Side-chain changes in a minibinder for an XRE-family transcriptional regulator

The target, an XRE-family transcriptional regulator from Bacillota (possibly one domain of it), presents a chemically mixed site, with lysines and arginines beside exposed aliphatic side chains. A binder must cover the nonpolar patches while replacing the water it strips from charged and polar groups.

Target sequence: MRINMIKRRKELGLTQKDIAKKINKGRSTYASYEVGTISPSLKTSLLLKKILNSDDDIFLDTNVTQNDYKII

Starting binder, 84 residues: GGKKGKKKKEELLDRVTDFISDIIYEAYDKVEESKDKKAAISYIKSAMRVLRKLGKRFDDPTVTKMVERAVNFLKQLADAVKKQ

Computed backbone of the complex, before any changes:
């Protein structure tokens, strides 16, 4: 799960389809980036950082551990 | 079916995948901001119920994978809340 990617998209008021168009990918492909089932290429990653006005935090796979549910 | 059926399915997929991601984020945000553990756990359980119904009703590989990962994440989130 890439919670930071979802958060940034929602903050910008964008749909998954909106971003998929901007990166020239299928909507299901972008949706899969958000849930973390696939990883974007370097080229697509750079586009996503620009589109989401964000840094590398959007690519972190959000983790929940026994001790805490804080993002690692 | 035909091309008309395929376009309608794509529009439904757009809404469903957005909705799945929204459910995940809203559950995560609820846990972070909520001081009421019972309310947070109840929200998570309701979210998982909705996601499981979507996975069964919407026969699509992307939806199936998203639901599976979402439910697993929400289970872990609920377990973490219970241990606090």
């Amino acid at each position: 799960m890439r919670i930071n990617m979802i958060k940034r998209r929602k903050e910008l008021g964008l749909t998954q389809k909106d971003i998929a168009k901007k990166i020239n990918k299928g909507r299901s492909t972008y949706a899969s980036y958000e849930v973390g089932t696939i990883s974007p290429s370097l080229k697509t990653s750079l586009l996503l950082k620009k589109i989401l006005n964000s840094d590398d935090d959007i690519f972190l796979d959000t983790n929940v551990t026994q001790n805490d549910y804080k993002i690692i | 079916g035909g091309k008309k059926g395929k376009k309608k399915k794509e529009e439904l997929l757009d809404r469903v995948t957005d909705f799945i991601s929204d459910i995940i984020y809203e559950a995560y945000d609820k846990v972070e901001e909520s001081k009421d553990k019972k309310a947070a756990i109840s929200y998570i359980k309701s979210a998982m119920r909705v996601l499981r119904k979507l996975g069964k009703r919407f026969d699509d590989p992307t939806v199936t994978k998203m639901v599976e990962r979402a439910v697993n994440f929400l289970k872990q989130l609920a377990d973490a809340v219970k241990k606090q």

All structures and binding outcomes here come from prediction, and none has been measured. The binder meets the site with its first and third helices. Each design alters binder residues in the best design so far, initially the starting sequence, and is compared with it.

Changing Asp18 to Gln and Ser21 to Asp gives a large predicted loss. Asp18 forms a salt bridge with target Arg9 and hydrogen bonds with the backbone of target Gln16, while Ser21 bonds to target Gln16 and Glu34. The variant has no reliable pose, so any explanation is an inference: glutamine removes the charge facing the arginine, and the new aspartate may repel the glutamate.

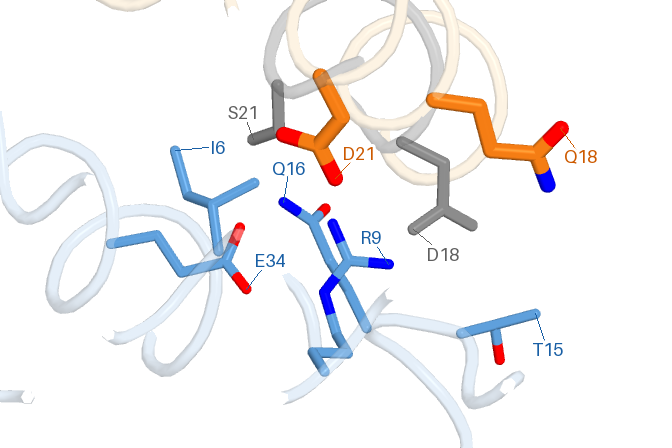
Asp18 to Gln and Ser21 to Asp, overlaid on the earlier pose near target Arg9, Gln16 and Glu34, with old side chains gray, new ones orange and target residues blue. Throughout, dashed lines are the polar contacts of just the one model drawn; the description keeps to bonds found in a majority of the models.

Tyr28 to Arg with Ala80 to Gly also produces a large predicted loss, and the binder cannot be placed with confidence. Tyr28 rests on target Ile3 and Thr62, a surface that probably suits a ring better than a charge. Ala80 only grazes target Val64, but glycine could weaken the third helix.

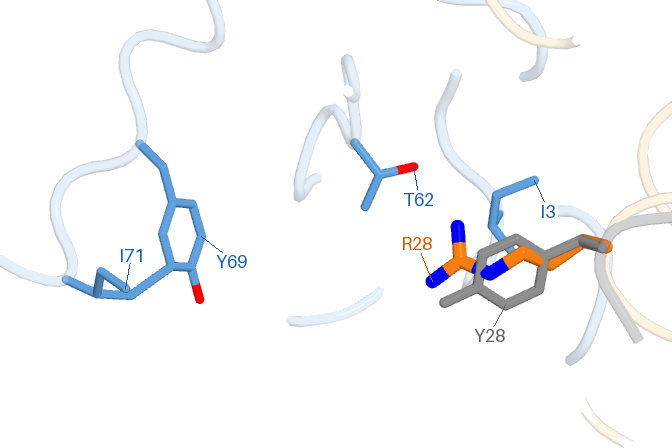
Tyr28 to Arg near target Ile3 and Thr62.

Combining Thr17 to Ser, Glu26 to Asp and Met66 to Leu leads to a predicted loss. Thr17 hydrogen bonds to target Gln16, Glu26 pairs with target Lys10, and Met66 lies against target Ala31 and Val35. Each change is conservative, and with the new pose uncertain, none can be singled out.

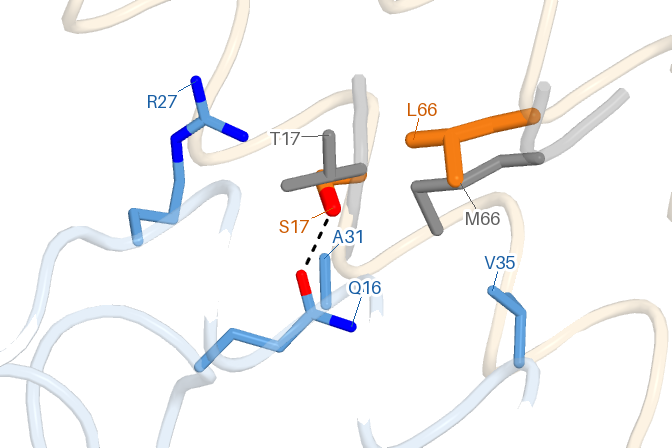
Thr17 to Ser and Met66 to Leu near target Gln16, Arg27, Ala31 and Val35.

With Leu13 to Val and Tyr28 to Ala, the result is a predicted loss. Both shrink side chains that touch the target, Leu13 at target Arg27 and Tyr28 at target Ile3 and Thr62. No dependable pose emerges, perhaps because less surface is buried.

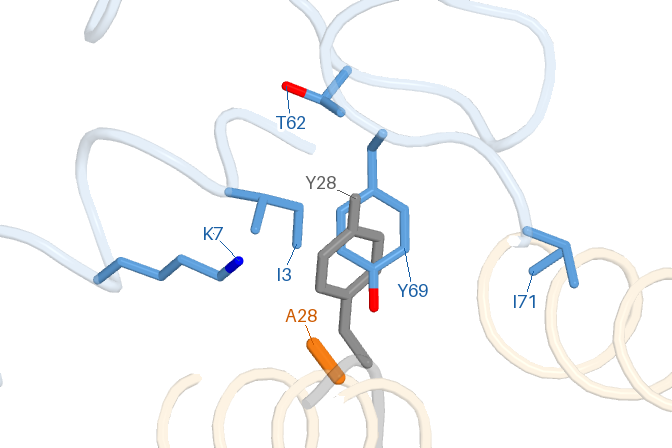
Tyr28 to Ala near target Ile3 and Thr62.

Asp18 to Ile, Gln76 to Phe and Leu77 to Tyr bring a large predicted loss, without a settled pose. Isoleucine cannot reproduce the salt bridge from Asp18 to target Arg9. The two new rings may also crowd target Val64, which both Gln76 and Leu77 contact.

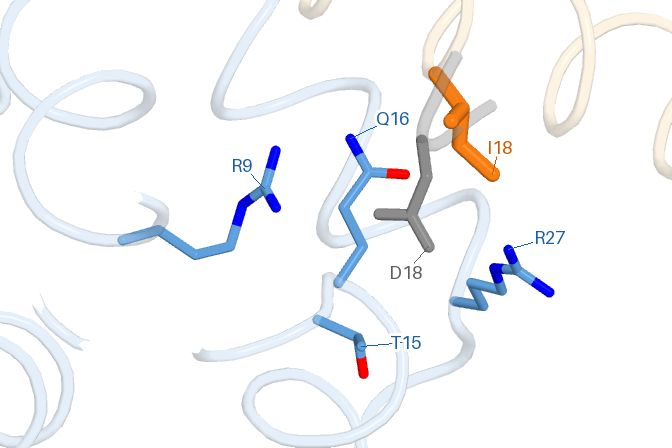
Asp18 to Ile near target Arg9, Thr15 and Gln16.

Pairing Thr17 to Ser with Asp18 to Tyr yields a predicted loss and an uncertain pose. Both original residues hydrogen bond to target Gln16. Serine keeps a hydroxyl, whereas tyrosine trades a compact charge for a bulky ring. Every replacement of Asp18 so far accompanies a loss, suggesting that its carboxylate matters.

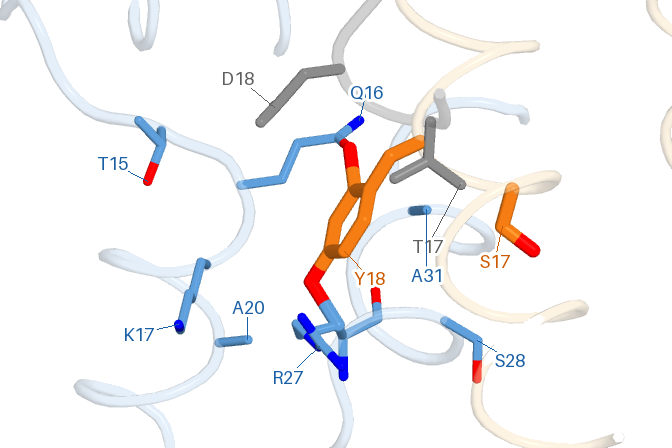
Asp18 to Tyr and Thr17 to Ser near target Thr15, Gln16 and Arg27.

Glu26 to Ser and Gln84 to Asn register a predicted loss. Serine cannot maintain the salt bridge from Glu26 to target Lys10, while Gln84, at the binder's end, has no lasting partner. The variant is not reliably placed, so the cause remains open.

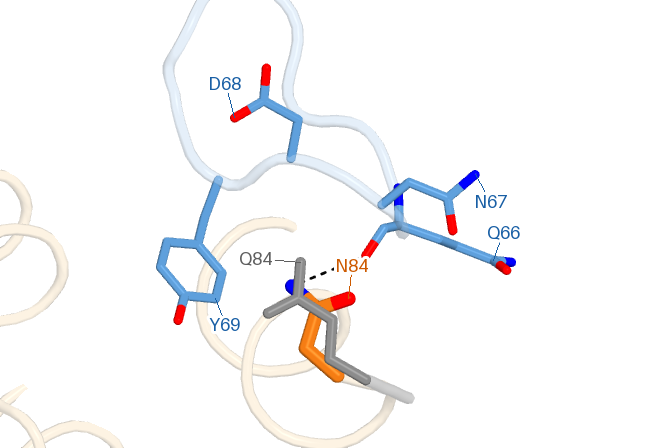
Gln84 to Asn near target Gln66, Asn67, Asp68 and Tyr69.

For Ser21 to Asn with Tyr25 to Asp, the predicted loss is large, and no clear pose forms. Ser21 fits among target Ile6, Gln16 and Glu34, where asparagine may be too big. Tyr25 covers target Ile6, Lys7 and Lys10. Aspartate complements the lysines in charge but probably covers their hydrocarbon stems poorly.

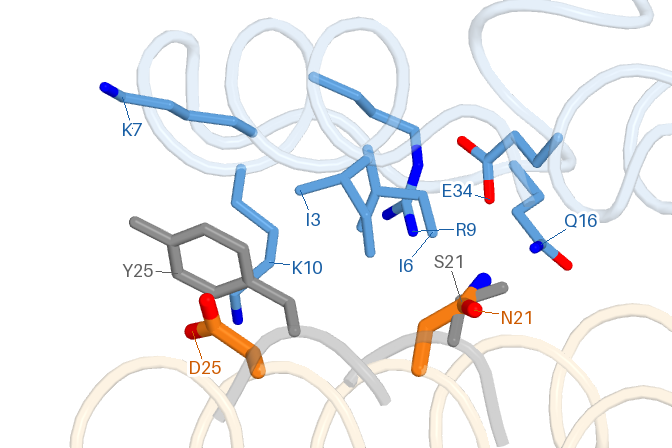
Ser21 to Asn and Tyr25 to Asp, overlaid on the earlier pose near target Ile6, Lys7, Lys10, Gln16 and Glu34.

Val63 to Ile, Gln76 to Asp and Lys83 to Ala deliver a predicted gain, and all are carried forward. Asp76 keeps the glutamine's contact with target Val64 and adds target Thr65. Positions 63 and 83 make no persistent target contact before or after, though they could affect the binder's own fold. The credit cannot be divided.

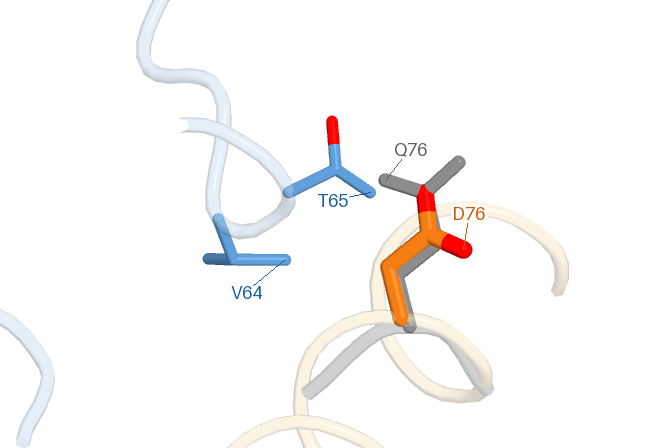
Gln76 to Asp near target Val64 and Thr65.

Changing Arg69 to Lys, Phe73 to Ser and Leu77 to Val incurs a large predicted loss, leaving the pose unresolved. Arg69 hydrogen bonds to the backbone of target Val35, Phe73 sits against target Met1, Ile3 and Val64, and Leu77 also meets that valine. The smaller replacements plausibly strip much of the third helix's nonpolar contact.

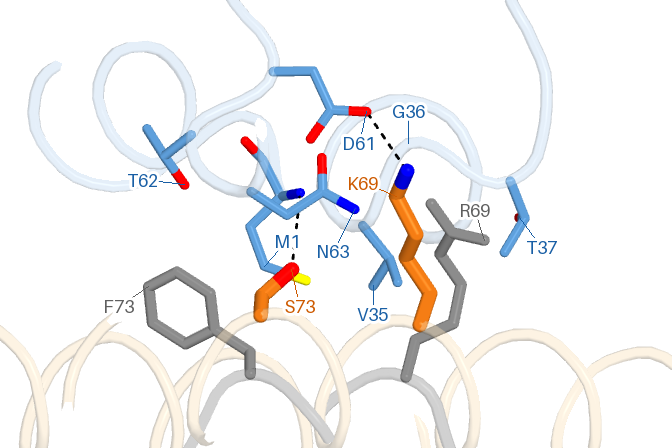
Arg69 to Lys and Phe73 to Ser near target Met1, Val35 and Thr37.

Asp14 to Glu together with Asp22 to Glu causes a large predicted loss. Asp14 forms salt bridges with target Lys17 and Arg27, and Asp22 with target Lys10. Charge is preserved, yet no trustworthy pose remains. The extra methylene may misplace a carboxylate at one or both positions.

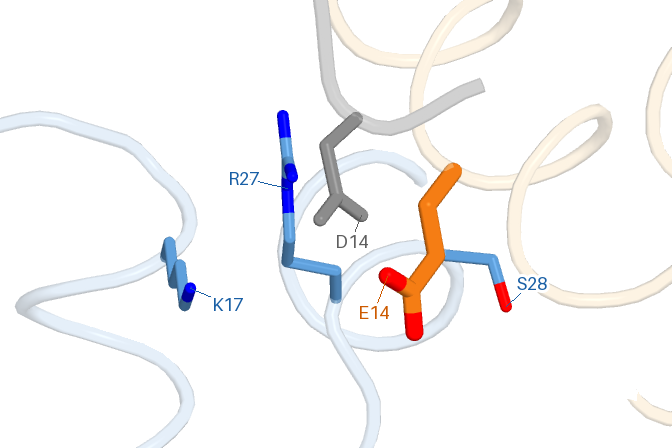
Asp14 to Glu near target Lys17, Arg27 and Ser28.

Thr17 to Val, Tyr25 to Asn and Tyr28 to Phe amount to a predicted loss. The binder adopts a different pose: Val17 skims target Leu60, Asn25 meets target Asp57, and Phe28 lies on target Ser45, Leu46, Lys49 and Phe59. Losing the hydroxyl at 17, near target Gln16, and the ring at 25, over target Ile6, may undermine the original placement.

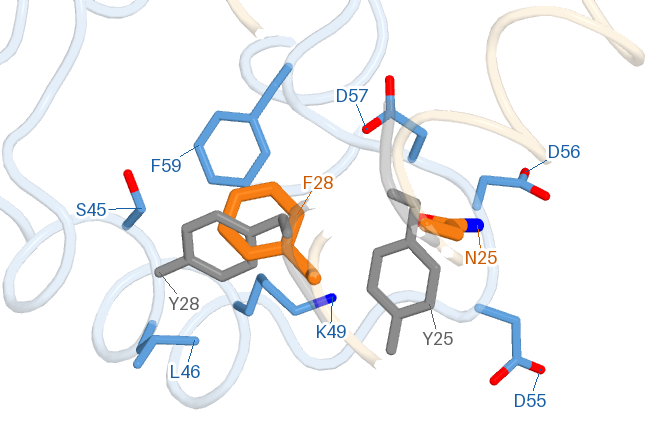
Tyr28 to Phe and Tyr25 to Asn near target Leu46, Lys49, Asp57 and Phe59, with the old binder overlaid on the new pose.

A design with Asp22 to Trp, Tyr25 to Phe and Lys65 to Phe shows a large predicted loss and no firm pose. Tryptophan removes the salt bridge to target Lys10 and adds considerable bulk. Phe25 retains a ring, and Lys65 only brushes target Thr37, so position 22 is a reasonable but unproven suspect.

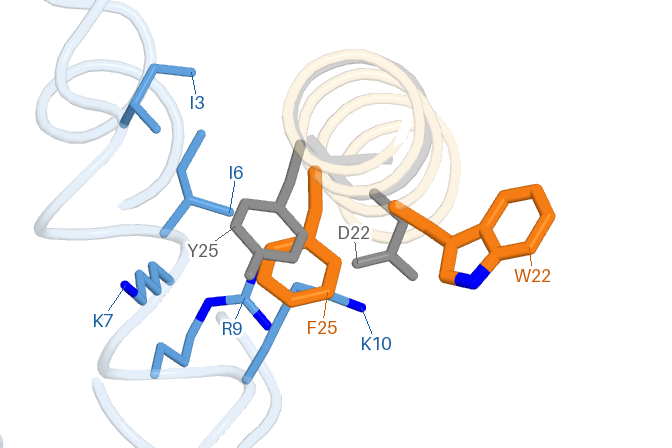
Tyr25 to Phe and Asp22 to Trp, overlaid on the earlier pose near target Ile6, Lys7 and Lys10.

Lys9 to Arg and Leu13 to Glu give a predicted gain, making a new best design so far. Binder position 9 has no regular target contact in either form, and position 13 exchanges a glancing contact with target Arg27 for one with target Ser28. Binder Met66 newly meets target Ser32. Glutamate may suit the positive surroundings, but these small shifts do not explain the result.

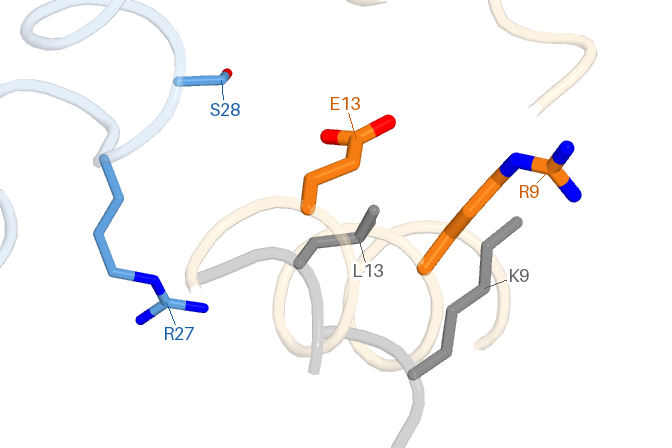
Leu13 to Glu and Lys9 to Arg near target Arg27 and Ser28.

Tyr25 to Gln with Ala83 to Gly results in a large predicted loss, with the placement in doubt. As with aspartate and asparagine, a polar side chain at 25 may poorly cover target Ile6 and the stems of target Lys7 and Lys10. Ala83 has no stable target contact, although glycine could fray its helix.

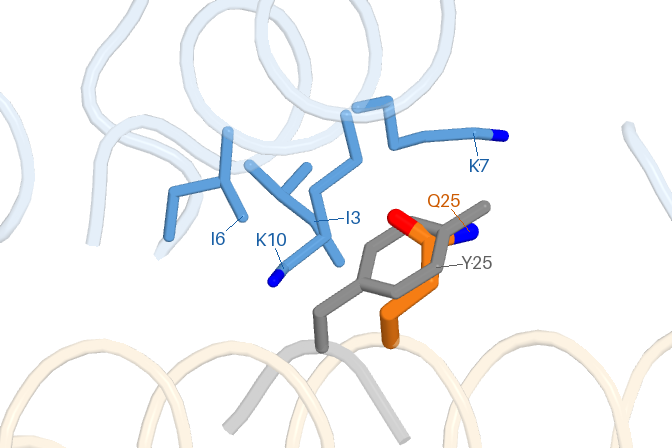
Tyr25 to Gln near target Ile3, Ile6, Lys7 and Lys10.

From Thr17 to Ser and Ala40 to Lys comes a predicted gain, and both are kept. Ser17 retains a hydrogen bond to target Gln16 and adds one to target Arg27, giving up the threonine's backbone bond and its contact with target Ala31. Nearby contacts shift, with binder Asp18 also losing a backbone bond to target Gln16. Position 40, in the second helix, has no steady target partner. The earlier losses involving Ser17 may therefore reflect the accompanying changes.

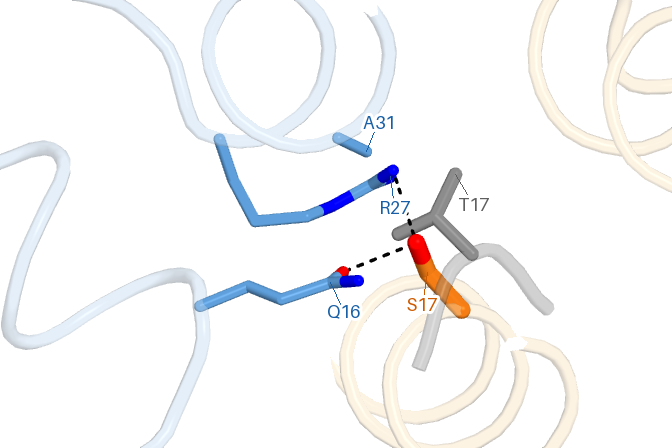
Thr17 to Ser near target Gln16, Arg27 and Ala31.

Glu13 to Gln and Ser21 to Met bring a large predicted loss and no credible pose. Glu13 has only marginal contact with target Arg27. Methionine cannot replace the hydrogen bonds from Ser21 to target Gln16 and Glu34. Aspartate, asparagine and methionine at 21 all accompany large losses, which suggests limited room.

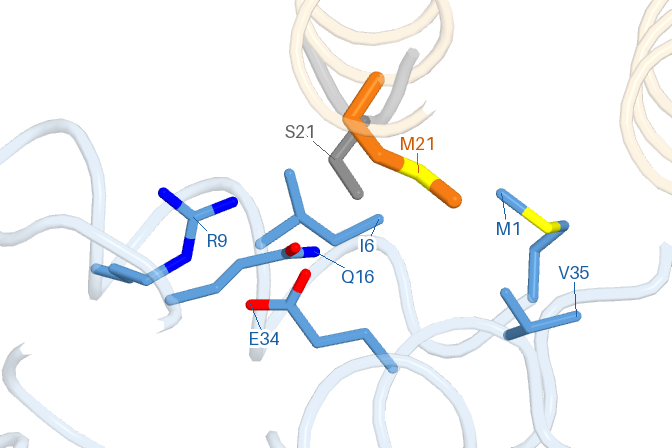
Ser21 to Met near target Ile6, Gln16 and Glu34.

Tyr25 to Leu, Glu32 to Leu and Met66 to Leu produce a predicted gain and are carried forward. Leu25 keeps contact with target Lys7 and Lys10 and meets target Ile6 in place of Ile3, so a ring is apparently unnecessary. Leu32 offers target Ile71 a nonpolar partner, and Leu66 still lies against target Ala31 and Val35. The gain, perhaps from better-matched nonpolar surfaces, comes although binder Glu26 loses its salt bridge to target Lys10 and binder Asp76 leaves target Val64.

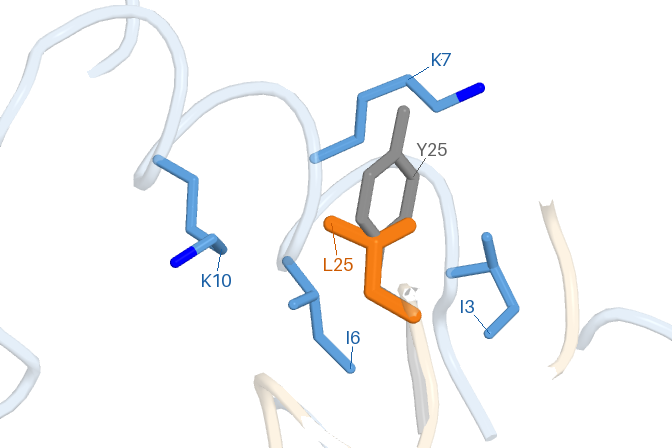
Tyr25 to Leu near target Ile3, Ile6, Lys7 and Lys10.

This design is the best overall, with a confidently modelled interface and a large predicted gain over the start.

Final sequence: GGKKGKKKREELEDRVSDFISDIILEAYDKVLESKDKKAKISYIKSAMRVLRKLGKRFDDPTITKLVERAVNFLKDLADAVKAQ

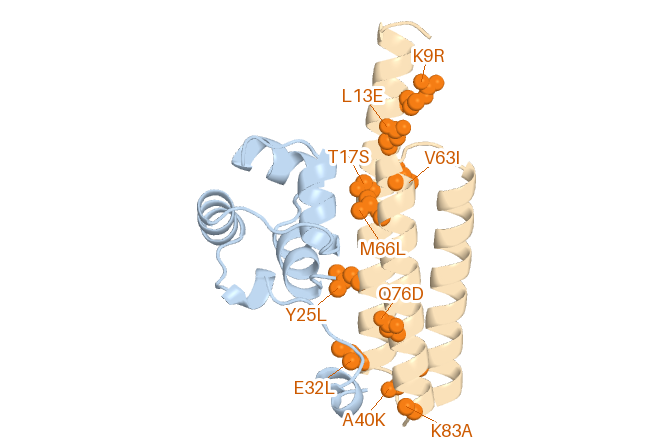
The final complex, with the target pale blue, the binder pale orange and side chains that differ from the start as orange spheres.

Because every design combines changes, preferences at single positions remain inferences. On the binder's first helix, the predictions favor short acids: Asp14 for target Lys17 and Arg27, Asp18 for target Arg9, and Asp22 for target Lys10. Asp29, never varied, pairs with target Lys7. Small hydroxyl side chains suit positions 17 and 21, where serines bond to target Gln16.

The predictions also favor nonpolar cover from binder Leu25 over target Ile6 and the lysine stems, Tyr28 over target Ile3, and Leu32 against target Ile71. On the third helix, Leu66 meets target Ala31 and Val35, Arg69 bonds to that valine's backbone, and Phe73 and Leu77 cover the patch around target Val64. They argue against removing or lengthening the key aspartates, enlarging Ser21, placing small or polar residues at 25, and shrinking the rings at 28 and 73.